Mutating a nanobody against a GntR family regulatory protein

The target was a GntR family regulatory protein from Micromonosporaceae, possibly just one domain of it.

Target sequence: MPAYTKKQRLIDTLTQRIESGEYPPGAKLPSGTELCAEFDVSRQVVRSAIDWLKARGLVEGAPGAGVFVRAQDPH

Starting nanobody, numbered sequentially along the chain: QVQLQESGGGLVQAGGSLRLSCAASGNTSNIRASGWYRQAPGKEREFVAGITSSGKINYADSVKGRFTISRDNAKNTVYLQMNSLKPEDTAVYYCAVIVPRSGGGIGRYTYWGQGTQVTVSS

Structure prediction before any mutation:
Amino acid sequence: MPAYTKKQRLIDTLTQRIESGEYPPGAKLPSGTELCAEFDVSRQVVRSAIDWLKARGLVEGAPGAGVFVRAQDPH
Amino acid sequence: QVQLQESGGGLVQAGGSLRLSCAASGNTSNIRASGWYRQAPGKEREFVAGITSSGKINYADSVKGRFTISRDNAKNTVYLQMNSLKPEDTAVYYCAVIVPRSGGGIGRYTYWGQGTQVTVSS
């Protein structure tokens, strides 16, 4: 197995929280500052993880309001 | 299938309190999370509060400190205690539950109740 990156651990954790309903549809994710603090990662790592989650349709941004779990049933 | 029935809505003056209930029936064993959403006329539905089967809780920023979600597993019932109500809390409140997608894949399925009206007068 390739080594786990800080980015991949962040992605996996956020994905698990979304799928378990800890972050339910329509819920706001913690801010970038909060995620940096929680995961001890740079803002660039957080941005990369959020962009990955957006690309997979798990979250969406609302300008000026933050990042939210997509309300649509993905399947 | 899961069926959801909300109750406890009504008319209340600003500053008042209400408690909403959501009773779940049917195939409730696979519920991962339960929660509350609301929709005011002419607005999109918004998330209010949620609680997972493991007890983790999430609130929308607009209700933090005023609303409390809780659960009674013996009754398959989720509650929303709404304190310090404001006219902008006026909406139809919907209960929702998240279950695993059938077939064991990644993803989730959401069931919705019919809604209960909350009206907060000034």
């Amino acid at each position: 197995m390739p080594a786990y990156t800080k980015k991949q651990r962040l992605i996996d954790t956020l994905t698990q929280r979304i799928e378990s309903g800890e972050y339910p549809p329509g819920a706001k994710l913690p801010s970038g500052t909060e995620l940096c603090a929680e995961f001890d990662v740079s803002r660039q790592v957080v941005r990369s993880a959020i962009d990955w989650l957006k690309a997979r349709g798990l979250v969406e941004g609302a300008p000026g309001a933050g990042v939210f779990v997509r309300a649509q049933d993905p399947h | 299938q899961v069926q959801l029935q909300e109750s406890g809505g009504g008319l209340v003056q600003a500053g008042g309190s209400l408690r909403l209930s959501c009773a779940a029936s049917g195939n409730t064993s696979n519920i991962r999370a339960s929660g509350w959403y609301r929709q005011a006329p002419g607005k999109e539905r918004e998330f209010v509060a949620g609680i997972t089967s493991s007890g983790k809780i999430n609130y929308a920023d607009s209700v933090k400190g005023r609303f409390t979600i809780s659960r009674d597993n013996a009754k398959n019932t989720v509650y929303l205690q709404m304190n310090s109500l404001k006219p902008e809390d006026t909406a139809v409140y919907y209960c929702a539950v998240i279950v695993p997608r059938s077939g064991g894949g990644i993803g989730r399925y959401t069931y919705w109740g019919q809604g209960t009206q909350v009206t907060v007068s000034s």

All structures and binding outcomes here were predicted by computation, and none was measured in the lab.

1. We began with R32D+I106V+R108Y in the binder. R32, in CDR1, hydrogen-bonded to the target's E19 backbone and lay against S20. In CDR3, I106 grazed E19 and R108 hydrogen-bonded to the target's R70 backbone. Computationally, this mutant bound less well than the starting design, which we kept. It had no reliable pose, perhaps partly because aspartate put negative charge near E19.

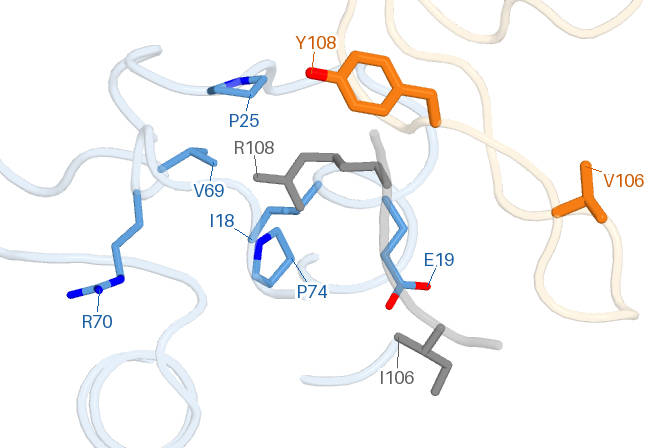
R108Y and I106V overlaid on the earlier pose near target E19 and R70, with old side chains gray, new ones orange and target residues blue. Here and below, any dashes link polar atoms that lie close in one sampled model; the text counts only contacts that most of the models share.

2. Next came K56G+N58P+R108K, again altering the residue that reached target R70. In the binder's CDR2, K56 formed a salt bridge with target E22, and N58 hydrogen-bonded to that residue's backbone. The mutant was predicted to be an inferior binder and could not be placed with confidence. Glycine has no charge and proline no hydrogen-bond donor, so the hold on E22 may have gone.

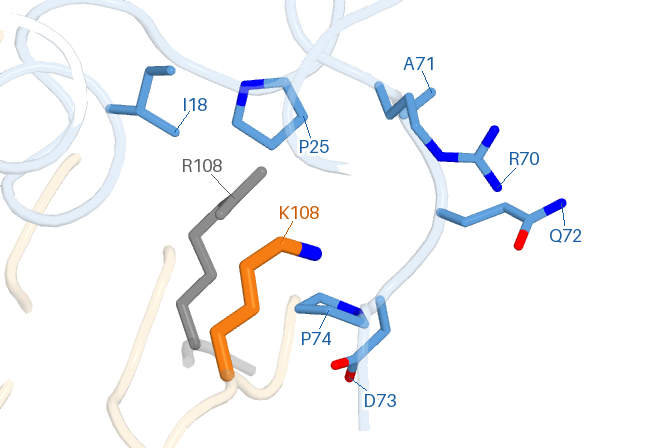
R108K overlaid on the earlier pose near target R70 and P74.

3. In A33E+I98F+I106F, the binder gave up A33, which sat against target G21, along with I98 on the prolines P24 and P25, and I106 at the edge of E19. Predicted binding worsened, and no dependable pose emerged. All the replacements were larger, so crowding was plausible, though we could not pin it on any one.

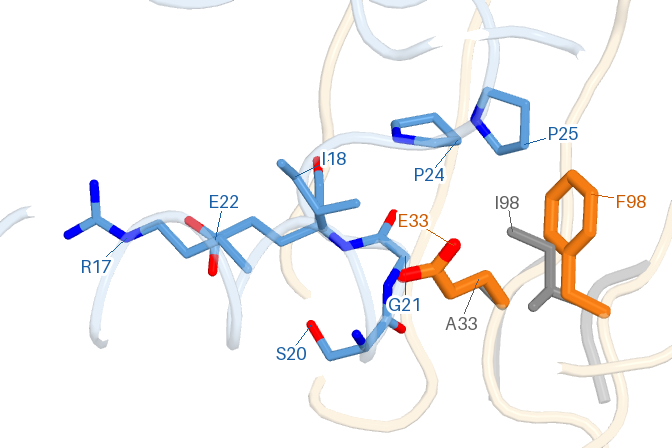
I98F and A33E overlaid on the earlier pose near target G21, P24 and P25.

4. R32A+A33S+T110V changed the CDR1 residues facing target E19, S20 and G21, plus T110 in CDR3, which brushed P25. In the computation, it compared unfavorably with the best design so far. Its placement was uncertain, possibly because alanine could not reach the E19 backbone as arginine had.

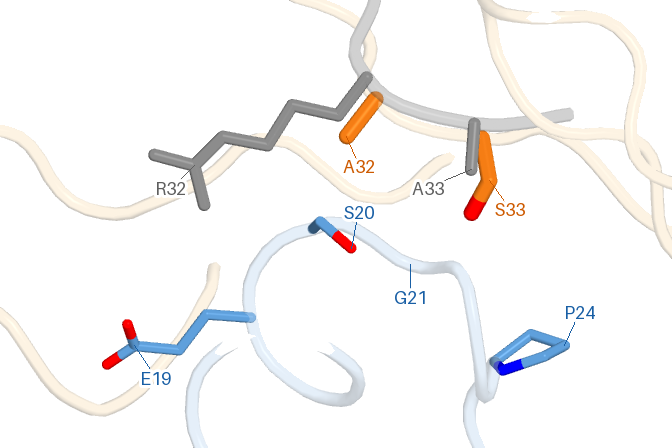
R32A and A33S near target E19, S20 and G21.

5. With T52H+K56D+N58H+R108N, we changed the binder's T52, which rested on target G21 and E22, its E22 partners K56 and N58, and R108 at target R70. A poorer binder was predicted, without a settled pose. Aspartate at 56 would turn attraction to E22 into repulsion, but the other mutations could also have mattered.

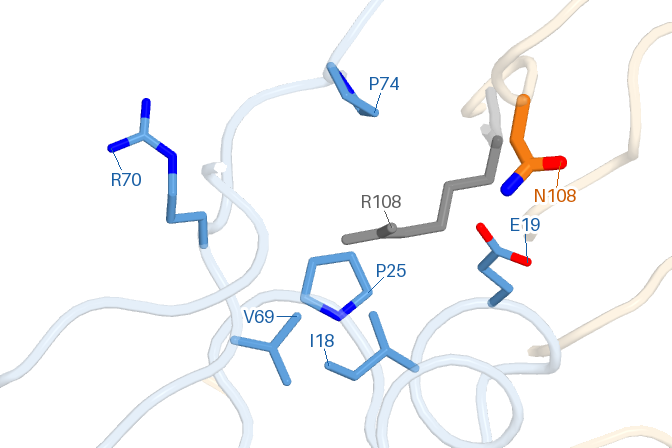
R108N overlaid on the earlier pose near target E19 and R70.

6. Y109N replaced a CDR3 tyrosine that had no lasting contact with the target. Predicted binding held about steady, and we did not adopt the mutation. Asparagine found no regular partner either, although the binder's I98 slipped off target P24. The tyrosine seemed to contribute little.

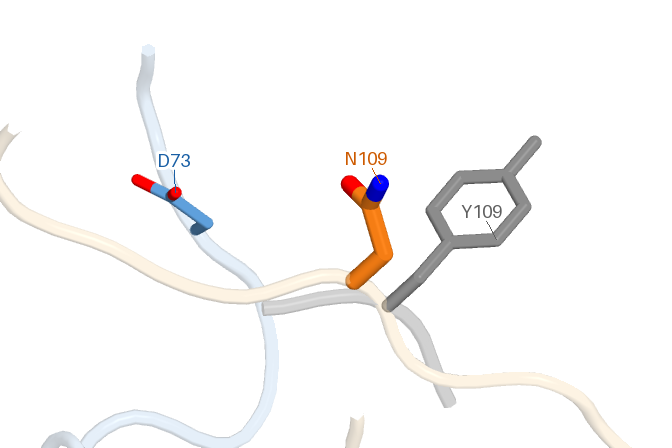
Y109N near target D73.

7. A33S, now alone, added a hydroxyl to the binder residue lying against target G21. Computationally, the mutant bound comparably to the best design so far, so alanine stayed. Serine still met G21, and the binder's I106 settled against target E19. Either small side chain apparently fitted, which suggested that the fourth mutant's loss involved R32A or T110V.

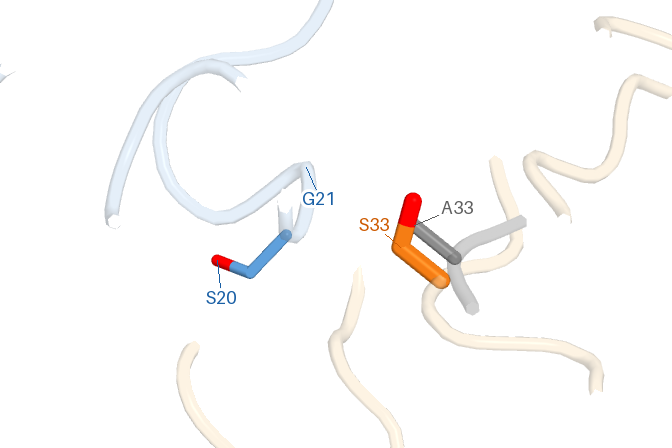
A33S near target S20 and G21.

8. T52K put a long, positive side chain where the binder's threonine had rested on target G21 and E22. We obtained a weaker predicted binder with no trustworthy pose. Lysine might have paired with E22, but this spot, close against the target's loop, probably suited something compact.

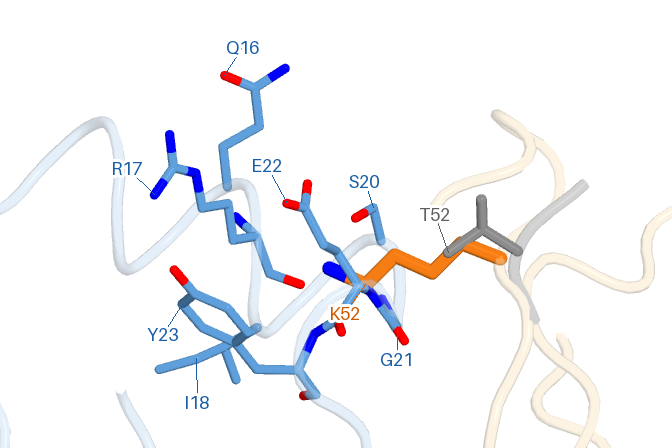
T52K overlaid on the earlier pose near target G21 and E22.

9. T52I+N58E+R101G+G107Q combined changes to the CDR2 residues on target G21 and E22 with changes in CDR3, where R101 skimmed target H75 and G107 skimmed E19. The computed verdict was worse binding, with the pose unresolved. One possible cause was glutamate at 58, which would bring like charge toward E22 and could not donate a hydrogen bond.

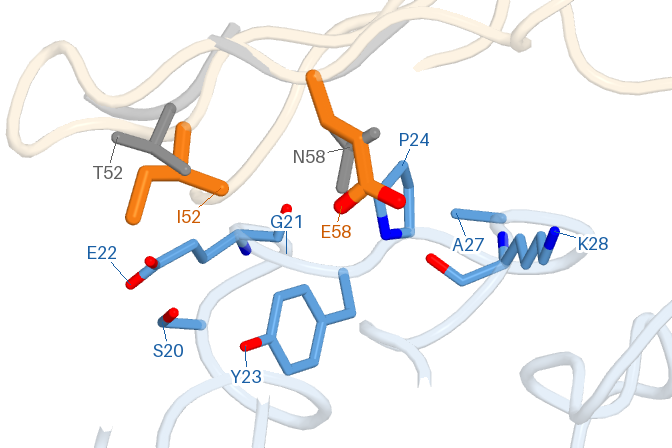
N58E and T52I overlaid on the earlier pose near target G21, E22 and P24.

10. N58W+I106N+G107Q+R108W replaced the binder residues bonded to the backbones of target E22 and R70, as well as I106 and G107 on the fringe of E19. The modelled binding fell short of the best design so far, and no convincing pose appeared. The tryptophans may have been hard to accommodate, though neither was tested alone.

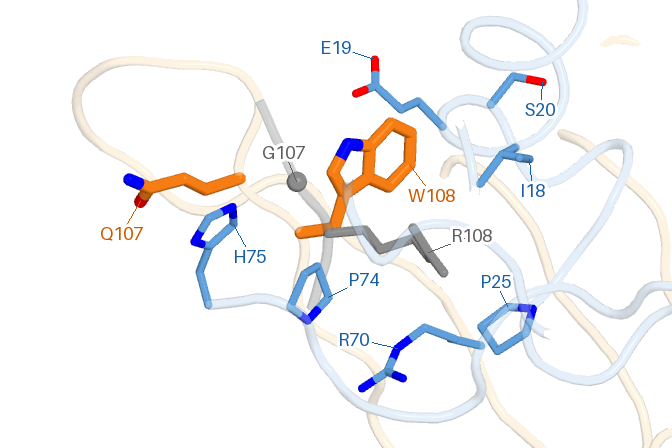
R108W and G107Q overlaid on the earlier pose near target E19 and R70.

11. I98T made the CDR3 side chain on target P24 and P25 smaller and more polar. With threonine installed, the nanobody was expected to be an inferior binder, and its position became uncertain. Proline rings offer a nonpolar surface, which isoleucine presumably covered better.

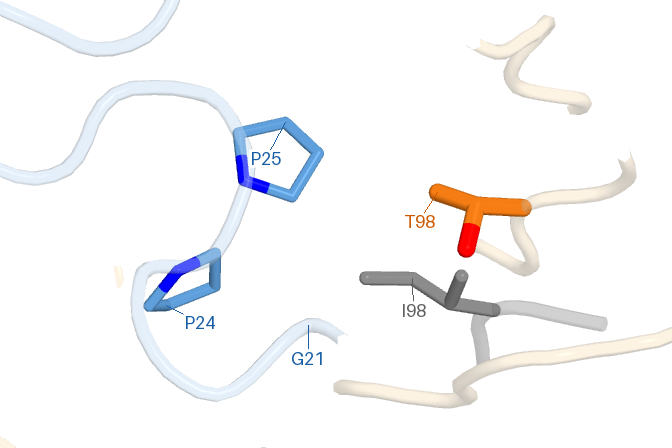
I98T near target P24 and P25.

12. In A33N+Y109K+T110F, the binder's A33 had touched target G21, Y109 had lacked a steady partner, and T110 had just reached P25. Binding worsened in the prediction, leaving no reliable pose to inspect. Added bulk beside G21 or P25 was a possible explanation.

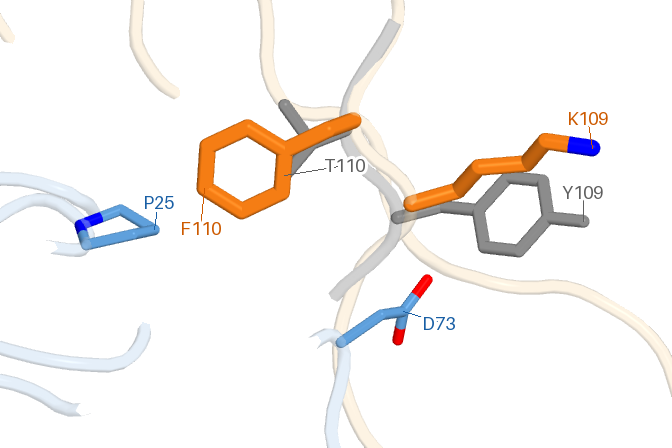
T110F and Y109K overlaid on the earlier pose near target P25 and D73.

13. K56L exchanged the CDR2 lysine that both lay along target E22 and paired with its charge. Computationally, the mutant bound less well than the best design so far and had no well-defined pose. Leucine could supply nonpolar contact but no salt bridge, so this single mutation suggested that the charge mattered.

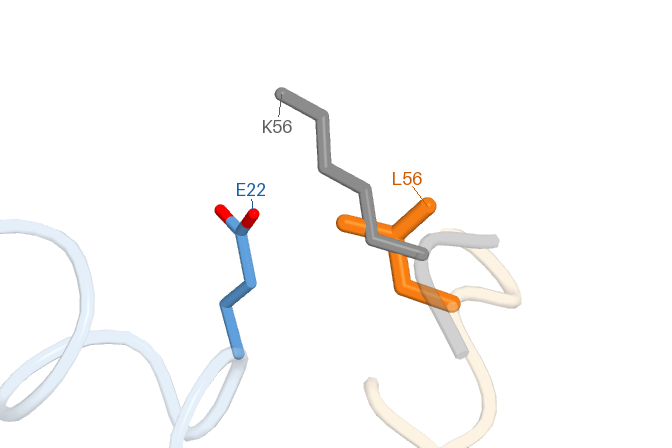
K56L near target E22.

14. R32Y+R108L+T110V removed the binder's arginines bonded to the backbones of target E19 and R70, and the threonine bordering P25. The prediction was for an inferior binder, with no assured placement. Losing those hydrogen bonds may have contributed, but we could not separate the mutations.

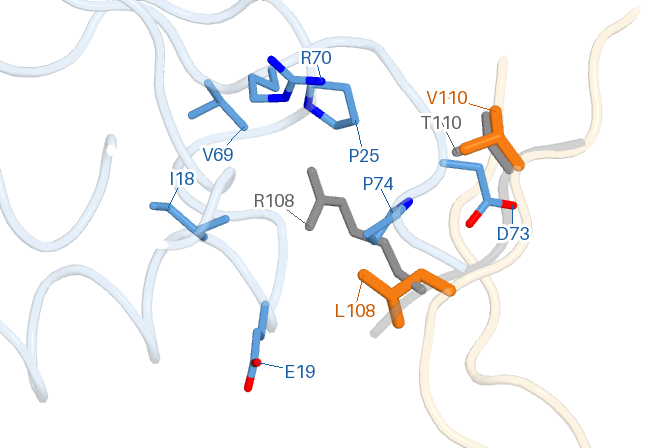
R108L and T110V overlaid on the earlier pose near target P25 and R70.

15. R32I+N58Y+I106G+R108V changed the binder residues bonded to the backbones of target E19, E22 and R70, and stripped away the side chain at 106 that grazed E19. Predicted binding declined, and the pose was again in doubt. Several polar contacts had been disturbed together, perhaps with nothing to compensate.

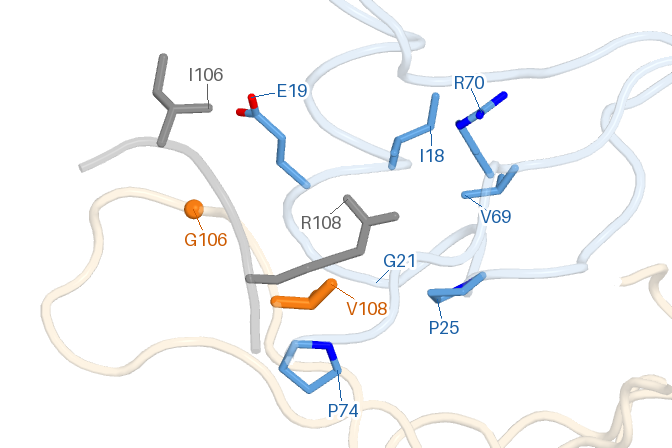
R108V and I106G near target E19 and R70.

16. I106L+R108V+Y109H lay wholly in CDR3, where I106 had brushed target E19, R108 had bonded to R70, and Y109 had held no steady contact. Computationally, this mutant bound far better and became the best design so far. The binder's L106 now nestled against the target's W52, R56 and L58, while V108 lay on E19 and H109 grazed Q72. Leucine's new nonpolar contacts offered a likely explanation, although no mutation was isolated. The bond to R70 was evidently dispensable.

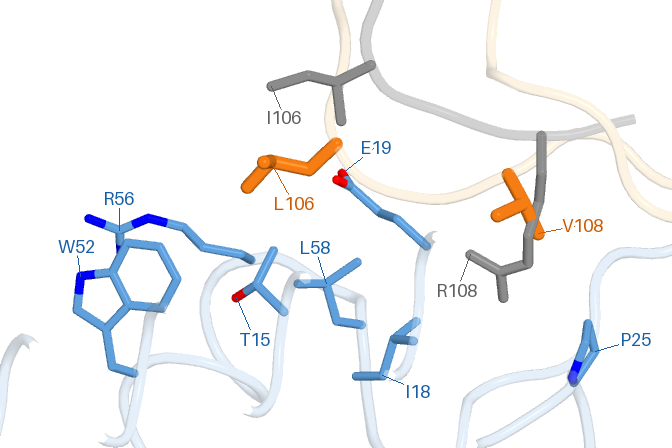
R108V and I106L near target E19, W52, R56 and L58.

17. To that design we added T52S+N58Y+I98S+L106D. The binder's T52 had touched target G21 and E22, N58 had met the E22 backbone and P24, I98 had covered P25, and L106 had occupied the patch around target W52. The mutant was predicted to be a far inferior binder, and we set it aside. S52 touched E22 and P24, S98 still met P25, and Y58 kept the backbone bond while spreading over Y23, P24 and A27. The binder's F47 lost P24, though its A33 gained it and its R45 reached Q72 and D73. D106 formed a salt bridge with target R56 but sat near the like-charged E19. That repulsion and reduced nonpolar contact at 98 and 106 may have outweighed the gains.

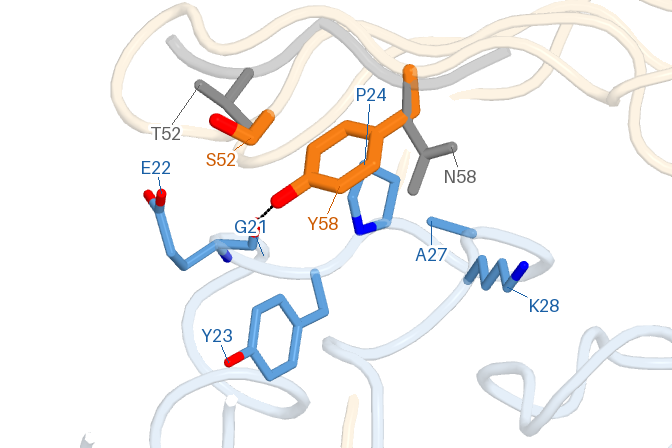
N58Y and T52S near target E22, Y23, P24 and A27, with the old binder overlaid on the new pose.

18. Returning to the sixteenth mutant, we made V108N, replacing the valine that lay on target E19. Predicted binding improved, and this became the best design so far. Asparagine stayed against E19 and hydrogen-bonded to the backbones of I18 and E19. The binder's R32 gained a salt bridge with E19, while A33 and T52 lost touch with G21 and E22, respectively. The amide probably suited backbone groups exposed at the end of the target's helix. The same residue had appeared in the fifth mutant, where accompanying mutations or the different CDR3 may have masked its value.

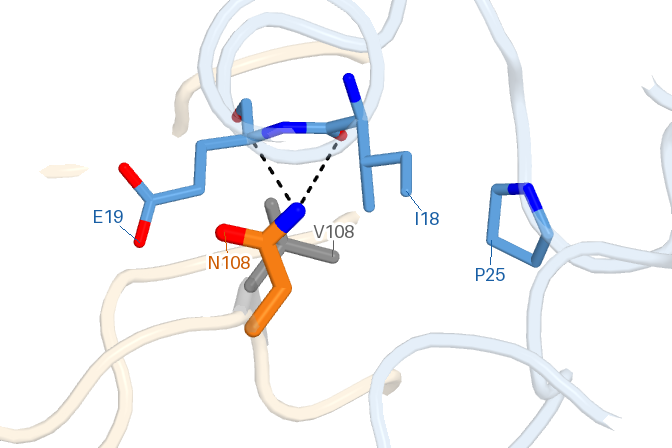
V108N near target I18, E19 and P25.

19. On that background came I98L+R101L+G105R+L106F, all in CDR3. I98 had rested on target P25 and L106 on target W52 and L58, while R101 and G105 had no consistent contacts. Computationally, the mutant bound better than the best design so far, and we kept it. L98 remained on P25, F106 lay across the target's T15, E19 and L58, R105 grazed E19, and L101 found no steady partner. The binder's A33 regained G21 and its F47 gained G26 and A27, but G107 lost a backbone bond to E19, and N108 lost its I18 bond and its packing against E19. The aromatic ring may have fitted this surface well, though it had not rescued the third mutant, and credit belonged to the whole set.

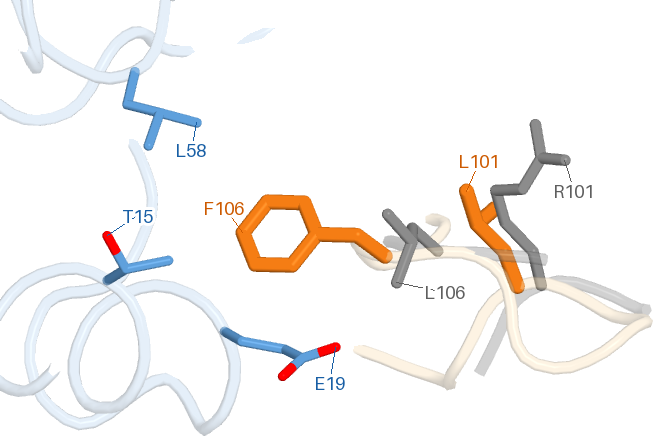
L106F and R101L near target T15, E19 and L58, with the old binder overlaid on the new pose.

That last mutant was the best overall, with a confidently modelled interface and far better predicted binding than the starting nanobody. It carried I98L+R101L+G105R+I106F+R108N+Y109H.

Final sequence: QVQLQESGGGLVQAGGSLRLSCAASGNTSNIRASGWYRQAPGKEREFVAGITSSGKINYADSVKGRFTISRDNAKNTVYLQMNSLKPEDTAVYYCAVLVPLSGGRFGNHTYWGQGTQVTVSS

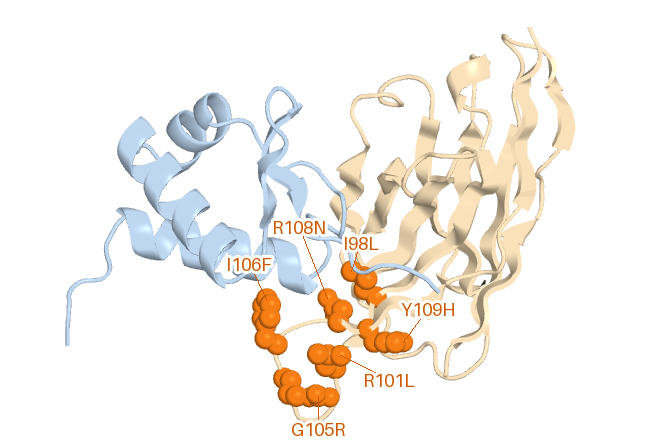
The whole final complex, with the target pale blue, the binder pale orange and side chains that differ from the start as orange spheres.

Taken together, the predictions favored a binder that followed the target's helix end at E19 and the loop from G21 to K28. In CDR1, they favored R32 pairing with target E19 and a small residue at 33 against G21. In CDR2, they favored compact T52, positive K56 against target E22, and N58 bonding to its backbone. The framework, never mutated, supplied Y37 on target P25, F47 across P24, G26 and A27, and D61 paired with K28. In CDR3, the better designs had isoleucine or leucine at 98 on target P25, leucine or phenylalanine at 106 reaching target L58, and asparagine at 108 bonding to the E19 backbone.

The clearest things to avoid, judging by single mutations, were a long charged side chain at binder position 52, loss of the positive charge at 56, and a small polar residue at 98. The predictions also disfavored acidic residues facing target E19 or E22, although that evidence came only from combined mutations.